Client: The target is a DUF192 domain-containing protein from Rhodospirillales: MTIRLSRRRLLSAAAALAVGGAAARARAQDITKAQPVLPREKLVIVTHDGKRHDFMVEMADTPAQQEVGLMWRTSVPADGGMLFDWGMARRSQMWMRNTLVPLDMVFIAQDGTIAAIAEDTVPRSLAIIDSGKPVRATLELQGGITRKLDIRVGDKVECKLFGNLG

The starting design is a 90-residue minibinder: SEKDLIIAEVRKRFDAFEAAMKREFPPDEVEAFRAWRRLAERLLERRAAESEDDDIVLTEEDIRELREFYVDHWPHPTPELFASMMAVFQ

This is the structural model for those sequences.
Amino acid sequence: MTIRLSRRRLLSAAAALAVGGAAARARAQDITKAQPVLPREKLVIVTHDGKRHDFMVEMADTPAQQEVGLMWRTSVPADGGMLFDWGMARRSQMWMRNTLVPLDMVFIAQDGTIAAIAEDTVPRSLAIIDSGKPVRATLELQGGITRKLDIRVGDKVECKLFGNLG
Amino acid sequence: SEKDLIIAEVRKRFDAFEAAMKREFPPDEVEAFRAWRRLAERLLERRAAESEDDDIVLTEEDIRELREFYVDHWPHPTPELFASMMAVFQ
Repeated sequence: MTIRLSRRRLLSAAAALAVGGAAARARAQDITKAQPVLPREKLVIVTHDGKRHDFMVEMADTPAQQEVGLMWRTSVPADGGMLFDWGMARRSQMWMRNTLVPLDMVFIAQDGTIAAIAEDTVPRSLAIIDSGKPVRATLELQGGITRKLDIRVGDKVECKLFGNLG
Repeated sequence: SEKDLIIAEVRKRFDAFEAAMKREFPPDEVEAFRAWRRLAERLLERRAAESEDDDIVLTEEDIRELREFYVDHWPHPTPELFASMMAVFQ
């Protein structure tokens, strides 16, 4: 992707530089190896055709857990993954730094609706994958699983975080 | 020229970003940002000199160089901070 800079766009944009919008950084997290398996919670994706797909996902709740994410993992189970809880709705930026396997990234709005999907991400890529709009959480799944299960934008996520699964 | 005005506006945005970083970030990260900024400005000048229209286009390779520099020179690089730095161009 390229970036075109034009005077018209630069002058018309409200350039509120949000350095404070960068997430608070965890200090001293070791990013040279995989983190231990995080506590898992049940998560269900309900597709547009009414099918229910059960997952047990690791919960990344702290900045340190979110920095490492699935780095260095050699596999992600088809019914597993990791849920990144942002604490509030915000634009989510993700990358595949130190990530050895493809992932499907599912961006989830405050109401539990899937707002965007980035399918089959490229291992080790530093390209920014952006949700495009505020989302409450990002769910990383095994690469290819959303296509296999026909999970689409607009489908619903049910889990403890959204208060729609006990 | 229009490209000179584009570069001037980007430098103004970098000044504001750097001032905000000085308030919120350790000195070594502010220094890394200054170095990253110098790379970004060199790339802008290069593309401005090569461009025959009024716009400046950073190439995919330019963006890759900016990304790699960031990852290589921060102790804890994050996609969020990099996206914020790149928003200066937009």

Where do they meet?

Consultant: The binder's strand pairs with target Ile3 to Leu5, and its first helix follows the target from there to Val19. Its third and fourth helices cover a patch around target Trp95, Leu126 and Ile128. All structures and outcomes here are computed, not measured.

Client: What happens to binding with V10I, in the first helix?

Consultant: It likely stays put. Valine only grazes target Leu5 and Leu10, while the larger isoleucine packs against both. Binder Ile56 also gains contact with target Leu5, but binder Leu44 loses it. Val10 stays.

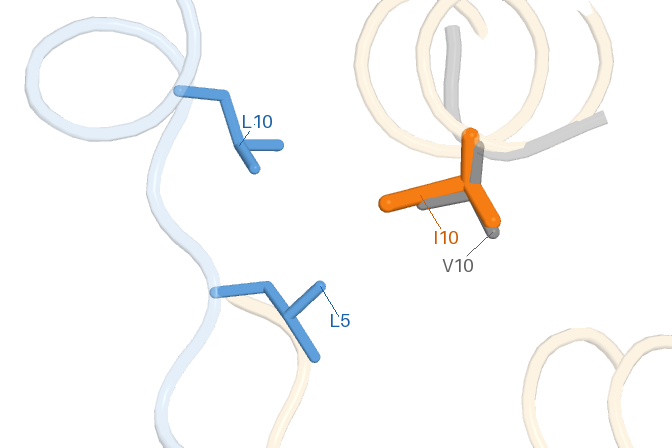
V10I beside target Leu5 and Leu10, with the old side chain gray, the new one orange and target residues blue. Dashes in these pictures mark polar contacts in a single prediction; some don't hold up in repeat predictions, and the text doesn't count them.

Client: With F17Y, in the same helix, does the binder hold on any differently?

Consultant: Not really, by prediction. Phenylalanine lies against target Leu17 and Val19; tyrosine keeps only Leu17, at no apparent cost. Phe17 remains.

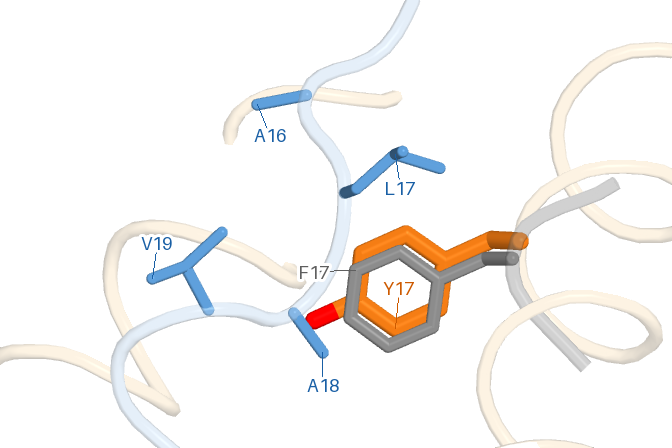
F17Y with target Ala16, Leu17, Ala18 and Val19.

Client: Do I63L and P79S together give better affinity than the incumbent has?

Consultant: No, far poorer predicted affinity, so both are dropped. Ile63, in the third helix, sits against target Thr2 and Ile3; Pro79, in the fourth, against Gln93, Met94 and Trp95. The variant cannot be placed reliably. Trading proline's ring for a small polar group may undo that packing, but either edit could be responsible.

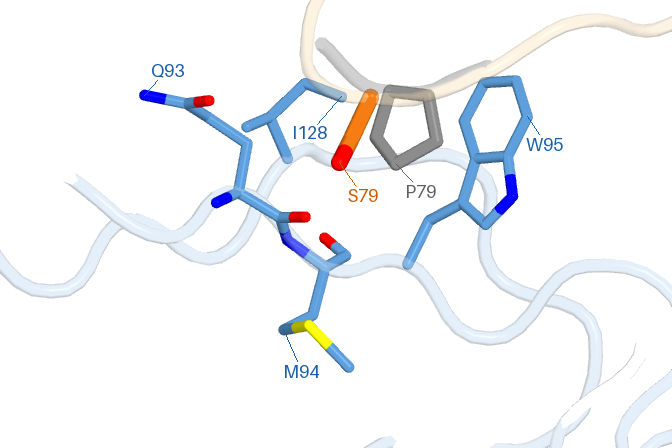
P79S, laid onto the earlier design's pose, with target Gln93, Met94, Trp95 and Ile128.

Client: Does the loop edit F25Y raise, lower or preserve binding?

Consultant: It is predicted to preserve it. Tyrosine keeps phenylalanine's contact with target Val19, hydrogen-bonds to that residue's backbone and reaches Ala22. The new bond may merely replace one to water. The incumbent stands.

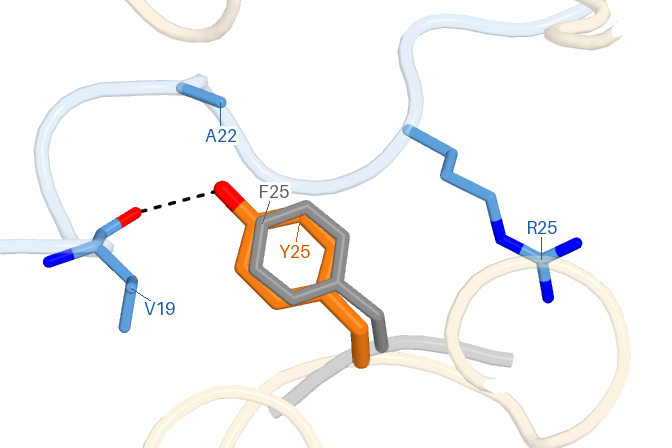
F25Y with target Val19, Ala22 and Arg25.

Client: How does L5F, in the first helix, alter the interaction?

Consultant: The modelled interaction is essentially unaltered. Leucine rests on target Arg7, and the larger ring adds Leu11. Other contacts shuffle, and binder Asp53 loses its salt bridge to target Arg4, perhaps offsetting the gain. The edit is not kept.

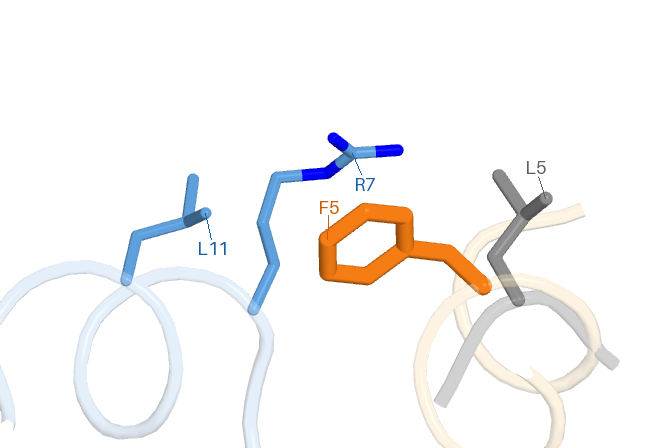
L5F with target Arg7 and Leu11.

Client: What happens to binding with F82A and F89L, both in the fourth helix?

Consultant: It likely goes up, and both enter the incumbent. Phe82 packs against target Ile128, whereas alanine just brushes it and Trp95. Leu89 keeps phenylalanine's contact with target Leu5. Binder Ala83 now meets target Ile128, and binder Gln90 meets target Ile3. Less bulk may let the helix settle better, though neither edit can be credited alone.

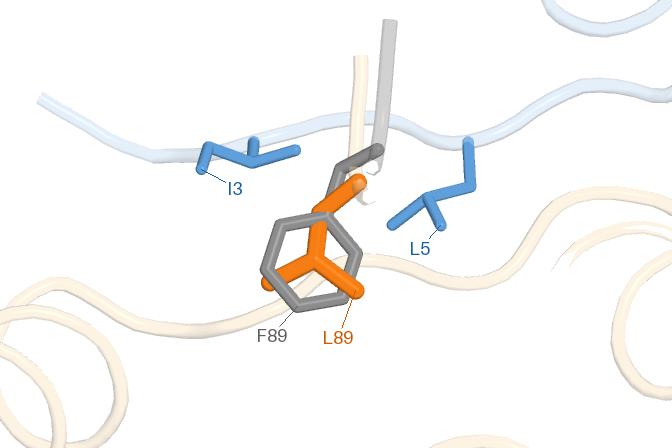
F89L with target Ile3 and Leu5.

Client: Does I56L, in the strand, change the binder's hold?

Consultant: Its predicted hold is about the same. Both residues hydrogen-bond backbone to backbone with target Leu5, which presumably makes the side chain's branching unimportant. Ile56 stays.

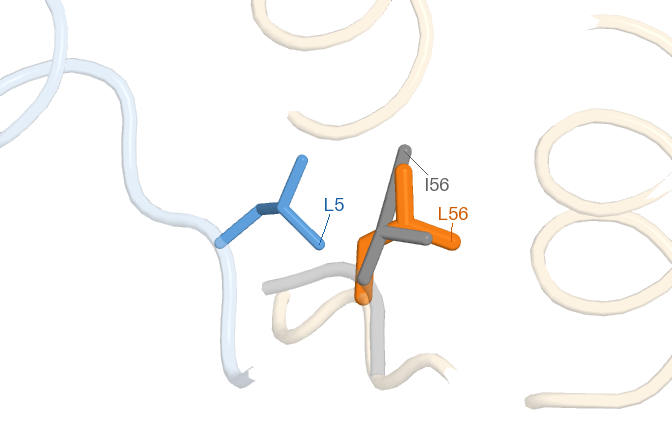
I56L with target Leu5.

Client: Does R64E, in the third helix, give better affinity than the incumbent has?

Consultant: Yes, better predicted affinity, and it is carried forward. Arginine has no lasting target contact, and glutamate only skims target Leu126, so contacts do not explain this. Reversing the charge might suit an arginine-rich target.

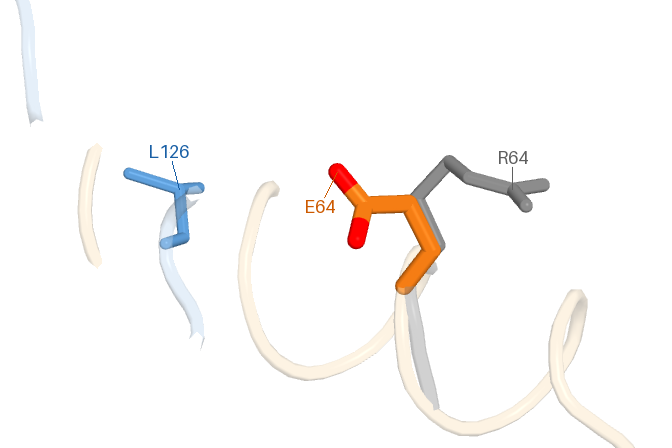
R64E with target Leu126.

Client: Does L81M, in the fourth helix, raise, lower or preserve binding?

Consultant: It likely preserves it. Flexible methionine turns leucine's faint touch on target Val19 into proper packing, apparently without benefit. Leu81 remains.

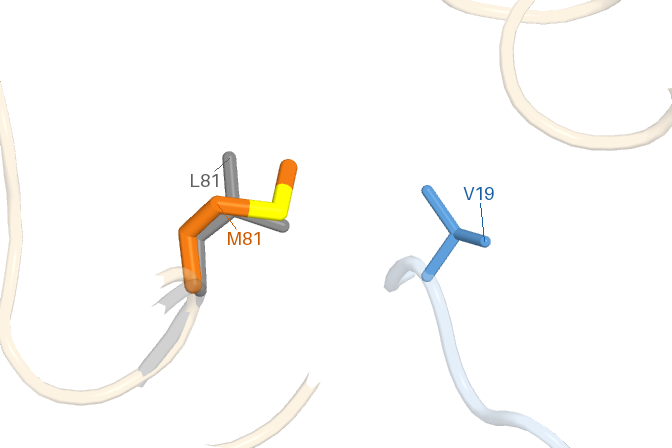
L81M with target Val19.

Client: How does E60P, in the third helix, alter the interaction?

Consultant: The computed interaction is much the same. Glutamate lies against target Met1 and hydrogen-bonds to its backbone. Proline gives up that bond but touches both Met1 and Thr2, seemingly an even trade. Glu60 stays.

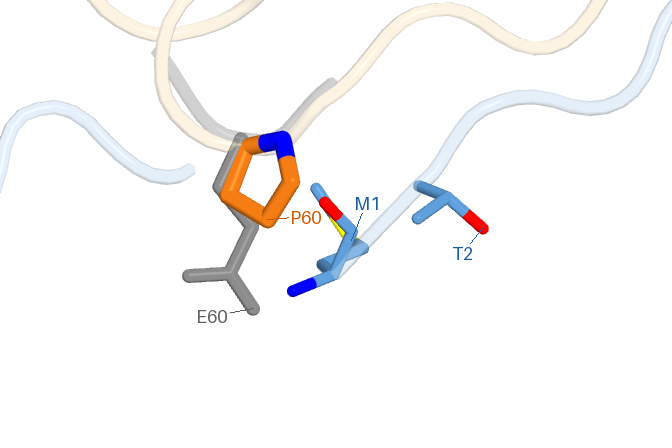
E60P with target Met1 and Thr2.

Client: What happens to binding with R67E in the third helix and S84A in the fourth?

Consultant: It likely goes down, so neither is kept. Arg67 spans target Leu126 and Ala127; the shorter glutamate reaches only Leu126. Alanine lacks serine's hydroxyl and loses the hydrogen bond to target Ala18's backbone. Either loss could matter.

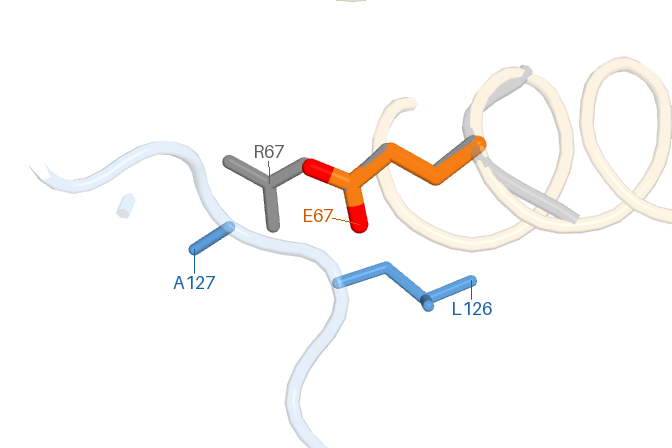
R67E with target Leu126 and Ala127.

Client: With Y70I, in the third helix, does the binder hold on differently?

Consultant: Yes, its predicted hold weakens. Tyrosine packs against target Trp95, while isoleucine finds no stable partner, suggesting that the ring's reach or flat face matters. The salt bridge from binder Asp53 to target Arg4 also disappears. Tyr70 stays.

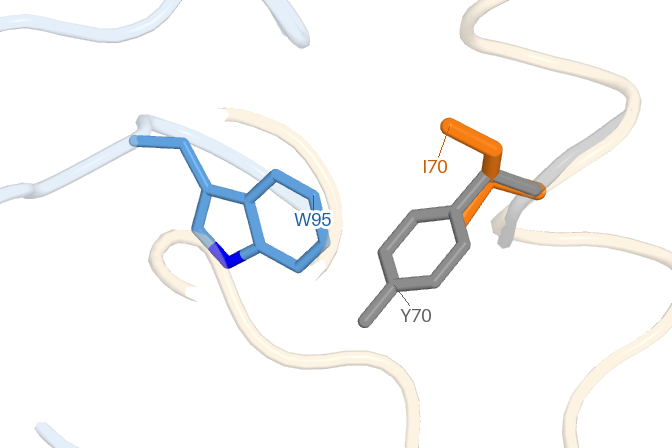
Y70I with target Trp95.

Client: Does R13I, in the first helix, give better affinity than the incumbent has?

Consultant: No, about equal predicted affinity. Arginine packs on target Leu10 and hydrogen-bonds to its backbone, whereas isoleucine hardly reaches it. That bond seems dispensable, but the incumbent is unchanged.

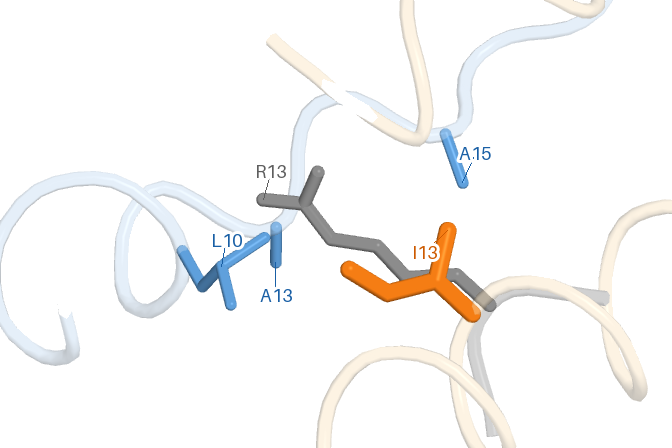
R13I with target Leu10, Ala13 and Ala15.

Client: Do R67L and A83M together raise, lower or preserve binding?

Consultant: They are predicted to lower it, and are dropped. Leu67 keeps target Leu126 but loses Ala127, as glutamate did. In the fourth helix, Met83 extends alanine's contact with target Ile128 to Gln93 and Asp130, possibly crowding the patch. Both variants lacking Arg67 fare worse, which hints that its length matters, but each carries a second edit.

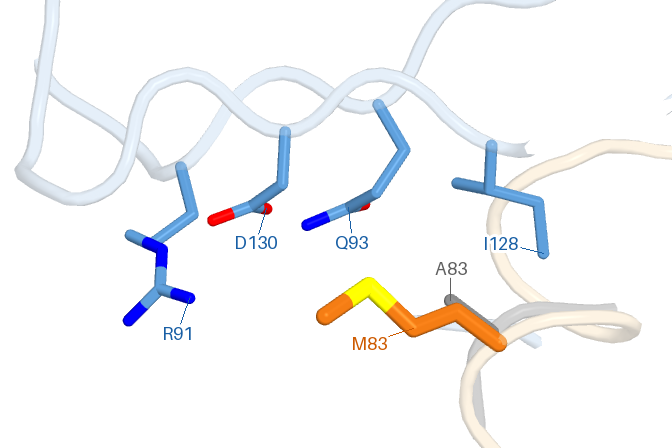
A83M with target Arg91, Gln93, Ile128 and Asp130.

Client: How does P77I, in the loop before the fourth helix, alter the interaction?

Consultant: The predicted interaction is enhanced, and the edit joins the incumbent. Proline packs against target Trp95 and Arg97, which isoleucine only grazes. However, binder Val71 and Pro75 gain backbone hydrogen bonds to target Arg97, and binder His76 meets target Gln29. Removing proline's constraint may let the loop fit better.

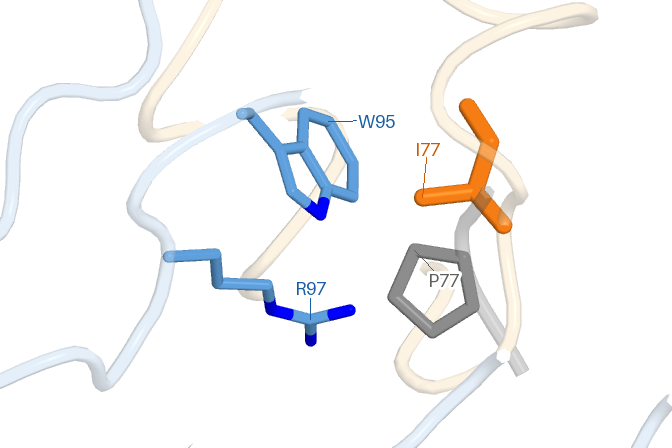
P77I with target Trp95 and Arg97.

Client: Which design is best overall?

Consultant: The one carrying R64E, P77I, F82A and F89L. It is predicted to bind far better than the start, with a confidently modelled interface: SEKDLIIAEVRKRFDAFEAAMKREFPPDEVEAFRAWRRLAERLLERRAAESEDDDIVLTEEDIEELREFYVDHWPHITPELAASMMAVLQ

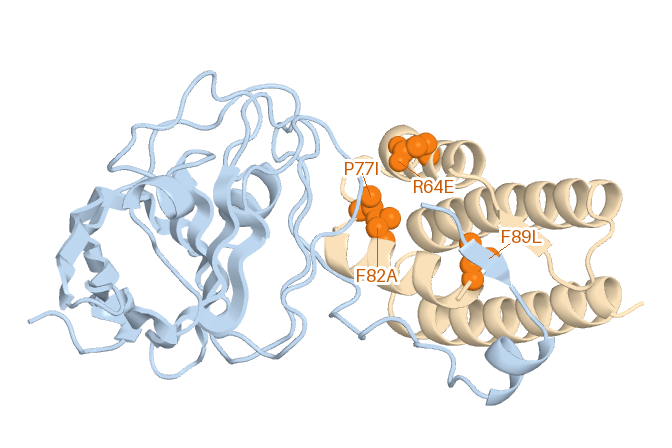
The final complex, with the target pale blue, the binder pale orange and side chains that differ from the start as orange spheres.

Client: What does this target want from a binder?

Consultant: The predictions favor backbone pairing from binder positions 56 and 58 to target Leu5 and Ile3, flanked by hydrophobic Ile6, Ile63 and Leu89. Around target Trp95 and Ile128, they favor compact residues: Val71, Pro79, Ala82 and Ala83. They prefer isoleucine to proline at 77, with the neighboring backbone bonding to target Arg97, and glutamate to arginine at 64.

Tyrosine beats isoleucine at 70, although its Trp95 contact is not evident in the final model. Long Arg67 and hydrogen-bonding Ser84 look worth keeping, on evidence from paired edits only. Above all, avoid combining I63L with P79S, and expect little from extra packing against target Leu10, Leu11 or Val19.